# Fitting a minibinder to the helical face of a Photobacterium tautomerase domain

The surface this binder covered was made mostly of two helical stretches on a 4-oxalocrotonate tautomerase domain-containing protein from Photobacterium. One stretch was largely polar and charged, while the other exposed phenylalanine and leucine among acidic residues.

Target sequence: MPLISIKALPFDPQIEIDSVLKSLSEKIAIQCQIDREHIMITWEWLSYEHYVHHGAVVDKQQQGSHPVLIELIAPNYYSHENIKFLMELIATDISLNLPINRNNIFISYTPAYSEGIYDQGHVVNWEDN

Starting minibinder, 92 residues: SKEDEYIKKVVEELGEQVAEINKNKKISPKKQKELFVKLLEKYFKLIAVFPSKDSGVVIYVFEDKKGKKVHVFIKEDEEKNEIKYDYVIQNP

Here is the predicted structure of the unmutated complex.
């Protein structure tokens, strides 16, 4: 049940984000063998003035800055190798479909624990079966 | 690992070969992609292909002799008359 939250500085040219996210969701489902009903991806634009790195306001993509910030929340039953593959898939697909360098992408993984997710009207449990 | 470094070396060297051939002969992005896959098949077994209806990125899953998978992502760039590619090594 990955939740992938993406925040990015604007870039040129403007690209249809919805098709990129739909395609990424499909690739994750197929390549990671994850139920597509459980894949959630959000995209949020950061304002040019609303990102700071190294004590300075960053207004464009540069090496050594991370103006594409990704939070990956997924259940702790995914192996370390599966999570590493998922992060590589996300970064690779984004950098190929958008004018974003791999060096501008930062991904943080946070494991979710059993009974730490509310979904489909209940607290989800994967440890008592 | 030495296996991962070998896979990286092969994929990157073959990608450079396609770019050099295109520089000399100027072949379509579709033909460049086909050539790159054909060159990769000399070193790895192609076990799956995942085309995309909603993006231009196709994923070719290759397997080395020890069963390690490498996912090669290829996009045709008609504007620049080239391919863009990258790869992800999957550990079992």
């Amino acid at each position: 049940m990955p939740l992938i939250s993406i925040k990015a500085l604007p870039f040129d040219p403007q690209i249809e984000i919805d098709s990129v996210l739909k395609s990424l969701s499909e690739k994750i489902a197929i390549q990671c063998q994850i139920d597509r009903e459980h894949i959630m991806i959000t995209w949020e634009w950061l304002s040019y003035e609303h990102y700071v790195h190294h004590g300075a306001v960053v207004d464009k993509q540069q090496q050594g800055s991370h103006p594409v910030l990704i939070e990956l929340i997924a259940p702790n039953y995914y192996s370390h190798e599966n999570i590493k593959f998922l992060m590589e898939l996300i970064a690779t697909d984004i950098s190929l479909n958008l004018p974003i360098n791999r060096n501008n992408i930062f991904i943080s993984y946070t494991p979710a624990y059993s009974e730490g997710i509310y979904d489909q009207g209940h607290v989800v449990n994967w440890e008592d079966n | 690992s030495k296996e991962d470094e070998y896979i990286k070396k092969v994929v990157e060297e073959l990608g450079e070969q396609v770019a050099e051939i295109n520089k000399n002969k100027k072949i379509s992005p579709k033909k460049q992609k086909e050539l790159f896959v054909k060159l990769l098949e000399k070193y790895f077994k192609l076990i799956a292909v995942f085309p995309s209806k909603d993006s231009g990125v196709v994923i070719y899953v290759f397997e080395d002799k020890k069963g390690k998978k490498v996912h090669v992502f290829i996009k045709e760039d008609e504007e620049k008359n080239e391919i863009k590619y990258d790869y992800v090594i999957q550990n079992p």

The binder laid four strands and their loops across this face. Its F50, S52, D54, S55 and I59 met the target between K22 and Q31. Its V57, F73, K75, D86, V88, Q90 and N91 met the region from target E81 to R102, and binder H71 touched both sides.

All structures and outcomes here were computed, with effects taken from interface scores rather than from experiments. Each variant was built on the best design so far, called the reference, and compared with it.

## 1. K75Q

The modelled interface deteriorated with K75Q. The lysine, on strand 3, had donated a hydrogen bond to the backbone of target L96. Glutamine is shorter and uncharged and may have been a poorer partner for that carbonyl, but the variant could not be placed reliably enough to check.

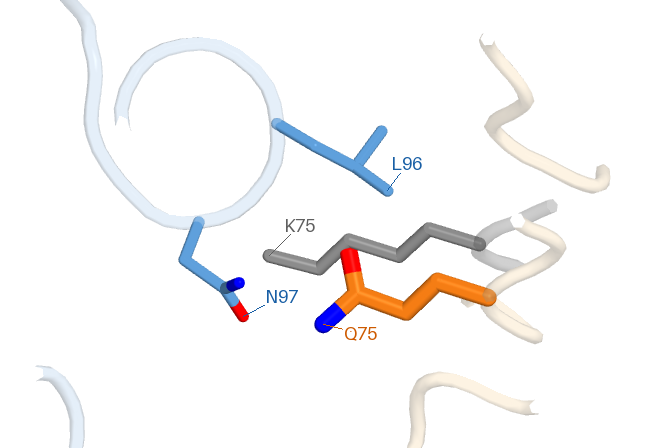
K75Q beside target L96 and N97, with the old side chain gray, the new one orange and target residues blue. In every panel, a dashed line is a polar contact in that particular model; some don't hold up in repeat predictions, and the text doesn't count them.

## 2. D86N/Q90S

Combining D86N and Q90S gave a predicted loss. On strand 4, D86 had rested against target T92 and formed a salt bridge with R102, while Q90 lay against target F85. Removing the charge or shortening the glutamine could each have been costly. No dependable binding geometry emerged, and the effects could not be separated.

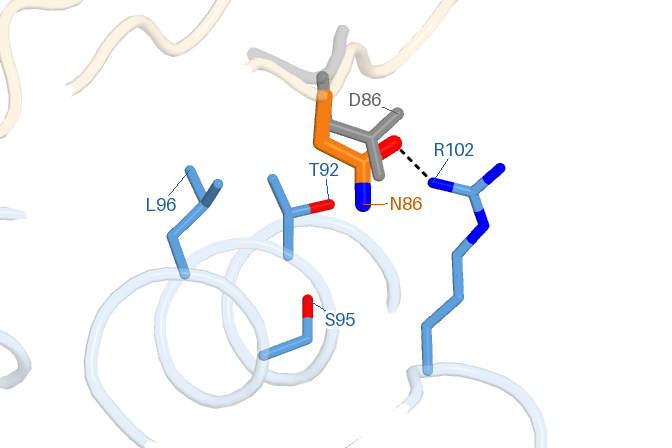
D86N with target T92, S95, L96 and R102.

## 3. F73Y

F73Y was computed to be unfavorable. The phenylalanine on strand 3 had nestled among target L89, T92 and L96. A hydroxyl is expensive to bury in such a mostly nonpolar patch, which is a plausible explanation, although the variant's position on the target was uncertain.

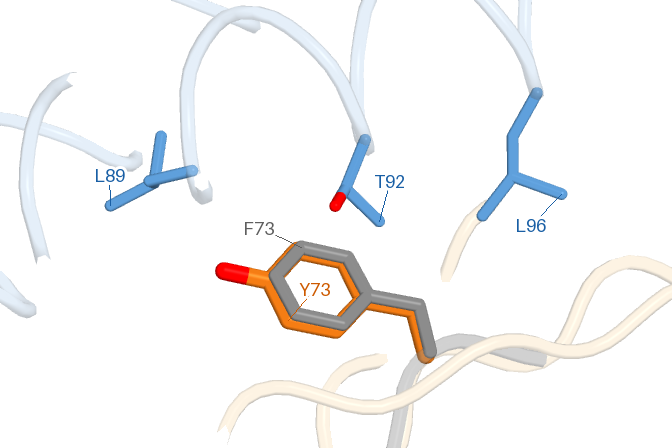
F73Y with target L89, T92 and L96.

## 4. V57Y

Predicted affinity was far lower with V57Y. This loop valine had leaned on target L96, and a much larger aromatic side chain may not have fitted there. The model offered no trustworthy arrangement of the complex, and the starting design remained the reference.

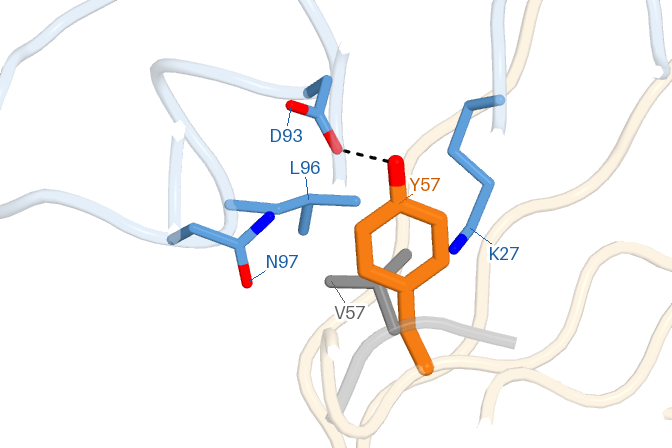
V57Y amid target K27, D93, L96 and N97.

## 5. F50N/Y85W

The modelled interface improved greatly with F50N/Y85W, which became the reference. On strand 1, F50 had lain against target I30 and Q31. Asparagine kept the I30 contact and added a hydrogen bond to Q31, pairing one amide with another. Binder position 85, on strand 4, only grazed target L96 as either tyrosine or tryptophan. The new bond is the more visible explanation, but neither mutation was tested alone, so the gain belongs to the pair.

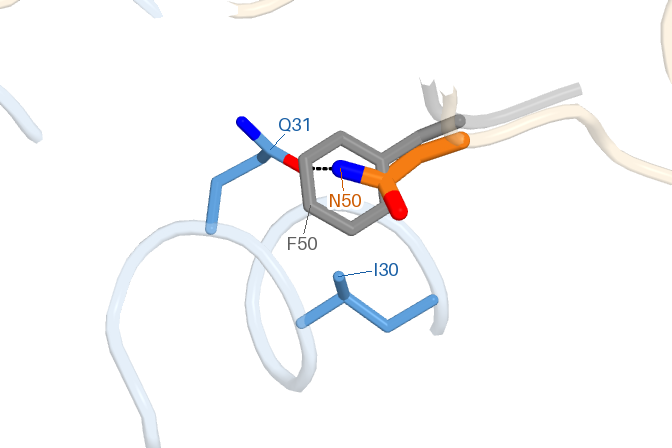
F50N next to target I30 and Q31.

## 6. F73V/Q90M

F73V/Q90M produced a large predicted loss. Valine probably could not fill the space the binder's ring had occupied against target L89, T92 and L96. Methionine also replaced the amide lying on target F85. With both changed and no reliable docked structure, their shares of the loss stayed unknown.

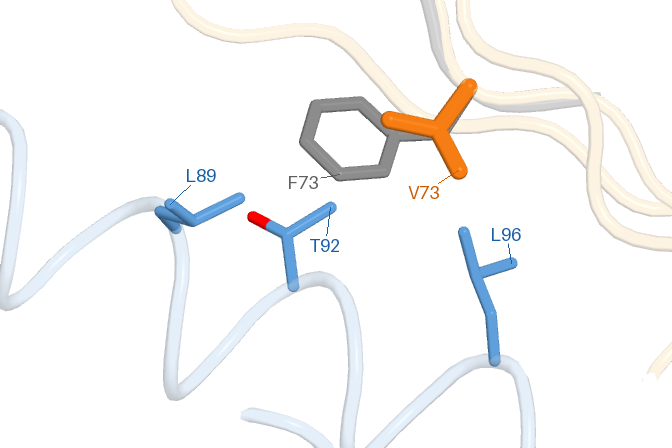
F73V, laid onto the earlier design's pose, with target L89, T92 and L96.

## 7. I59T

I59T was inferior by the score. The isoleucine on strand 2 had packed against target K27 and Q31, which the smaller threonine hardly reached. Binder S55 and V57 also lost contacts with K27, although F73 gained one, and binder K75 switched its hydrogen bond from target L96 to N97. Lysine and glutamine have nonpolar stems, which isoleucine seems to have covered better.

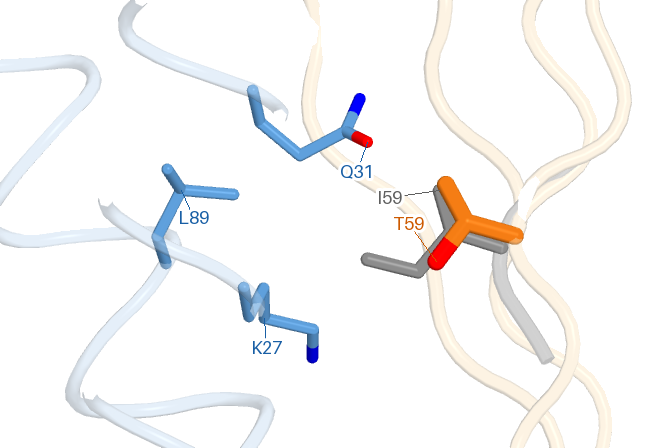
I59T with target K27, Q31 and L89.

## 8. I59H

At the same position, I59H was computed to be strongly unfavorable. Histidine touched and hydrogen-bonded to target Q31 but gave up K27. Binder N50 lost its hold on target I30 and Q31, and S52 lost its bond to target S23. New contacts farther along, including binder K84 to the backbone of target S95, did not compensate. The ring may have won its bond by displacing a better arrangement.

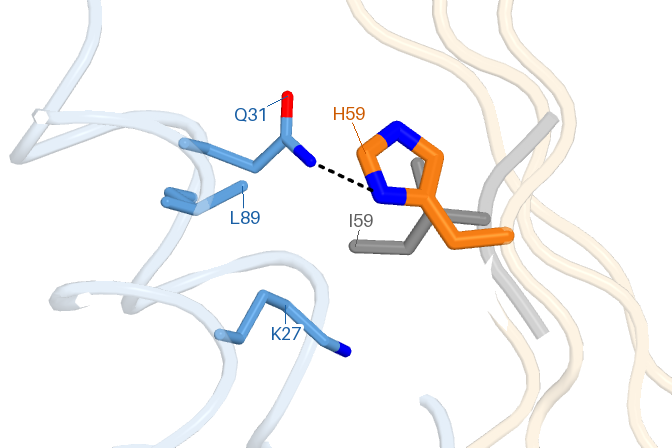
I59H with target K27, Q31 and L89.

## 9. S55D/F73Y

Predicted affinity fell with S55D/F73Y. The loop serine had hydrogen-bonded to target S23 and K27. Aspartate made a salt bridge with K27 and a hydrogen bond to N97, but also sat near the target's negatively charged D93. Binder Y73 lacked the contact with target L89, and S52 lost its bond to target S23. Since F73Y alone had been unfavorable earlier, the loss could not be pinned on aspartate.

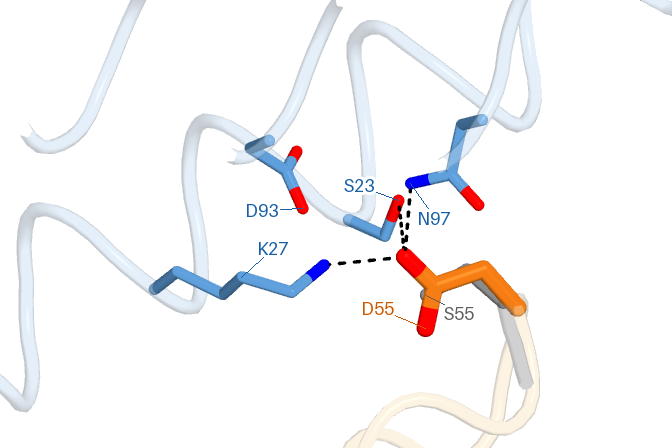
S55D among target S23, K27, D93 and N97.

## 10. V57Q

V57Q led to a predicted loss. Valine had packed against target K27 and L96, with its backbone bonded to K27. Glutamine hydrogen-bonded to K27 and N97 but left L96, and binder D54 came away from target K22 and S23. Polar contacts apparently did not replace the compact nonpolar fit that seated this loop.

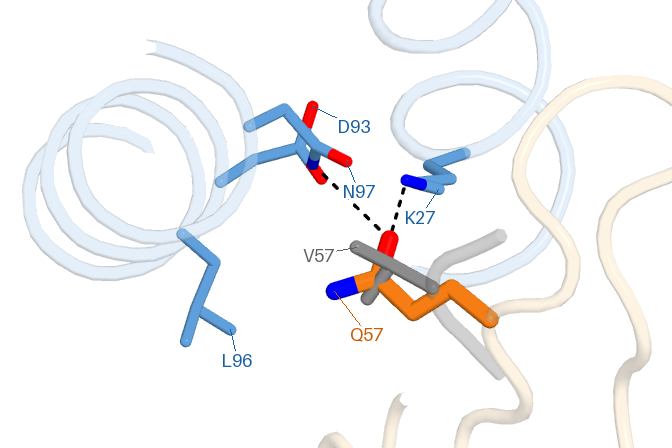
V57Q amid target K27, D93, L96 and N97.

## 11. N50H

By the score, N50H was inferior to the reference. Like asparagine, histidine touched target I30 and hydrogen-bonded to Q31, so the contacts did not explain the difference.

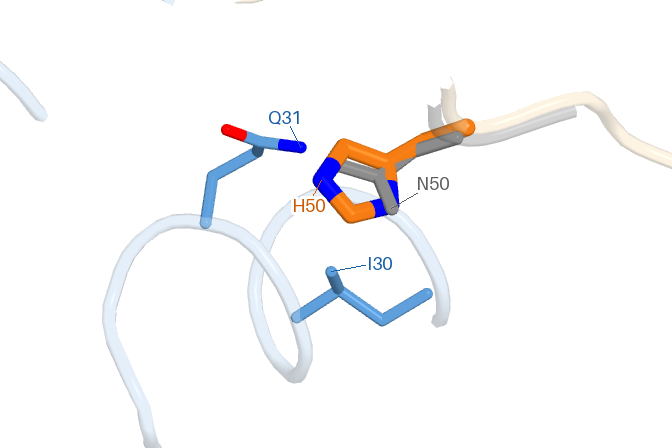
N50H next to target I30 and Q31.

## 12. H71F/N91R

The modelled interface deteriorated sharply with H71F/N91R. On strand 3, phenylalanine kept histidine's contact with target F85 but could not hydrogen-bond to Q31. Binder N50 and I59 also lost their bond and packing, respectively, with Q31. Near the binder's C terminus, arginine exchanged asparagine's bond to target E81 for a salt bridge with E88. Either change, or both, may have done the damage.

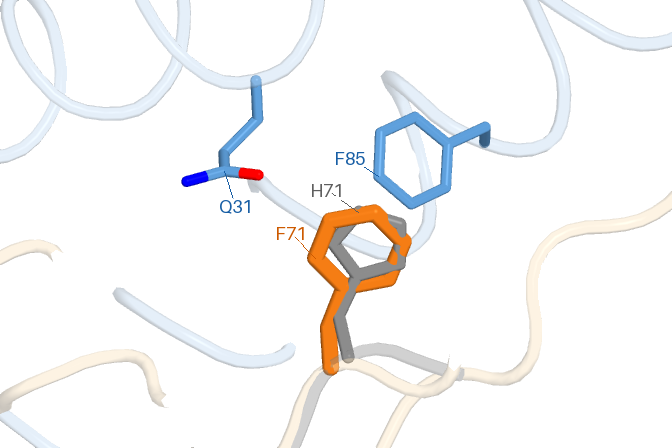
H71F with target Q31 and F85.

## 13. K53I/S55R

K53I/S55R was computed to be unfavorable. In the binder loop, K53 had only brushed target E26, and isoleucine found no lasting contact. Arginine reached target S19, V20, S23 and N97, bonding to S19, but gave up serine's bonds to S23 and K27. Its wider reach may have been worth less than those bonds, though the paired mutation left that open.

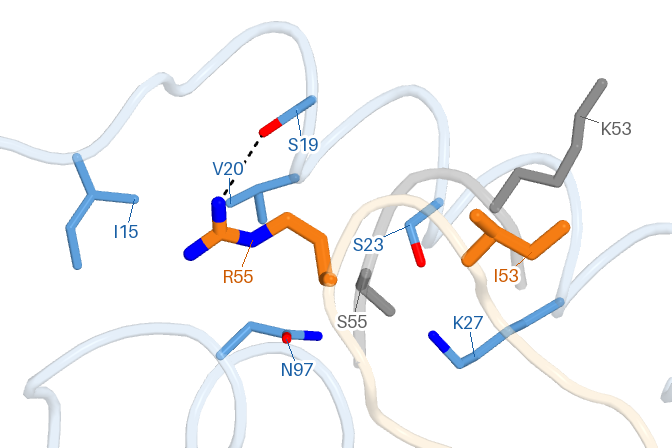
S55R and K53I with target residues including S19, V20, S23, K27 and N97.

## 14. V88H

A large predicted loss followed V88H. The strand 4 valine had fitted among target F85, E88 and T92, whereas histidine no longer touched T92. Binder N91 lost its packing against target E81, and distant S55 lost its bond to target K27. This suggests that the bulkier, more polar ring shifted the way the sheet sat.

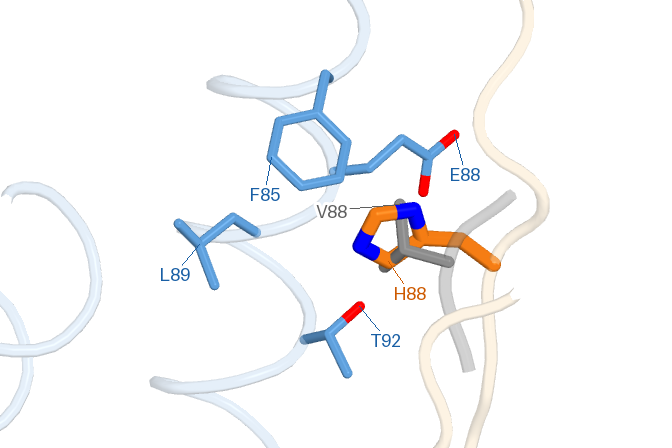
V88H with target F85, E88, L89 and T92.

## 15. D54F

Predicted affinity was higher with D54F, and the mutation was carried forward into the reference. The loop aspartate had touched target K22 and S23 while holding its negative charge near E26. Phenylalanine packed against all of these. The backbone of binder K53 gained a hydrogen bond to E26, although S52 lost its bond to S23. Relief of repulsion and a broader packing surface probably both helped.

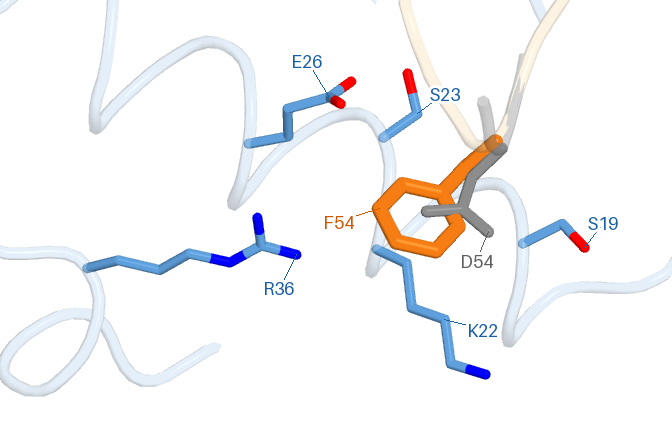
D54F with target S19, K22, S23, E26 and R36.

## 16. Q90F

Against the new reference, Q90F was inferior by the score. Phenylalanine kept glutamine's contact with target F85 and added E81, but binder N91 stopped packing against E81. The ring may simply have displaced a polar neighbor better suited to that acidic residue.

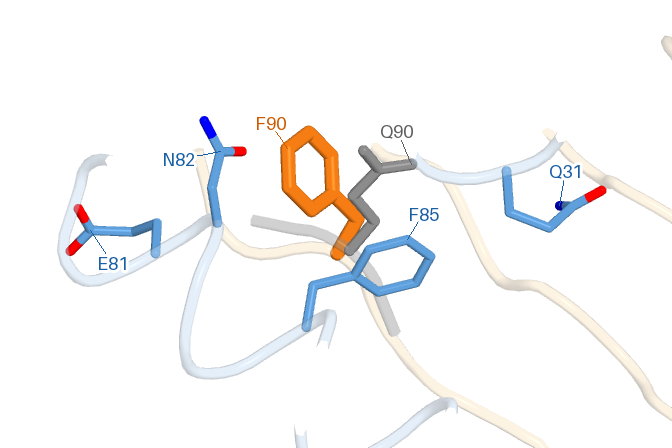
Q90F with target Q31, E81, N82 and F85.

## 17. H71F

On its own, H71F lowered predicted affinity. The ring again touched target Q31 and F85 without histidine's hydrogen bond, and binder N50 lost its contacts with I30 and Q31. Both variants carrying H71F lost the bond from N50, suggesting that binder H71 and N50 held target Q31 cooperatively.

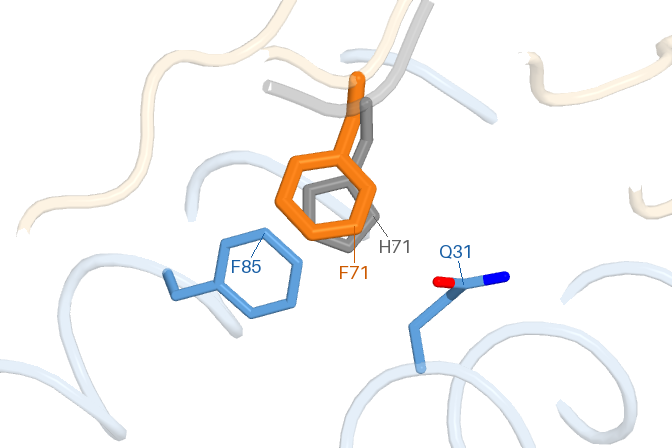
H71F beside target Q31 and F85.

## 18. V57T

With V57T, the modelled interface deteriorated greatly. Threonine stayed against target K27 and hydrogen-bonded to N97, but lost L96. Because threonine and valine are nearly the same shape, this pointed to a need for nonpolar character here as well as a suitable size.

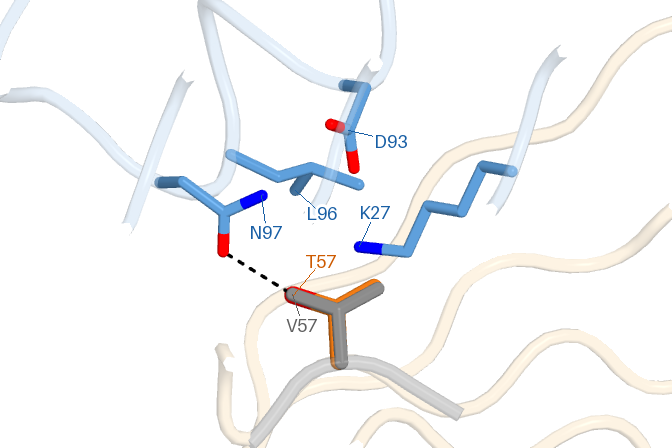
V57T amid target K27, D93, L96 and N97.

## The resulting design

The best design overall was variant 15, carrying F50N/D54F/Y85W. It was far superior to the start by the score, and its interface was predicted with confidence. In that model, binder S52 hydrogen-bonded to target E26.

Final sequence: SKEDEYIKKVVEELGEQVAEINKNKKISPKKQKELFVKLLEKYFKLIAVNPSKFSGVVIYVFEDKKGKKVHVFIKEDEEKNEIKWDYVIQNP

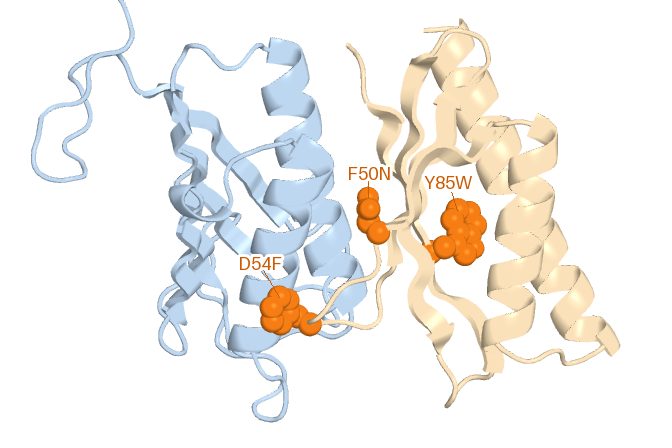
The whole final complex, with the target pale blue, the binder pale orange and side chains that differ from the start as orange spheres.

## What this target wants from a binder

The predictions favored well-fitted nonpolar side chains in the middle of the interface: binder F73 against target L89, T92 and L96, V57 between K27 and L96, I59 along K27 and Q31, and V88 among F85, E88 and T92. Around target Q31 they favored hydrogen-bonding partners, namely binder H71 and N50, the latter introduced together with W85.

Toward the edges, they favored phenylalanine over aspartate at binder position 54, near target E26, and retention of binder K75 and Q90. Keeping the binder's small S55, its N91 and the salt bridge from D86 to target R102 also agreed with the predictions, though those residues were changed only in paired mutations.

The models argued against placing negative charge beside the target's acidic residues, enlarging the valines, or adding polarity to the nonpolar contacts. A new hydrogen bond or salt bridge repeatedly failed to yield a predicted gain when existing packing or neighboring bonds were lost along the way.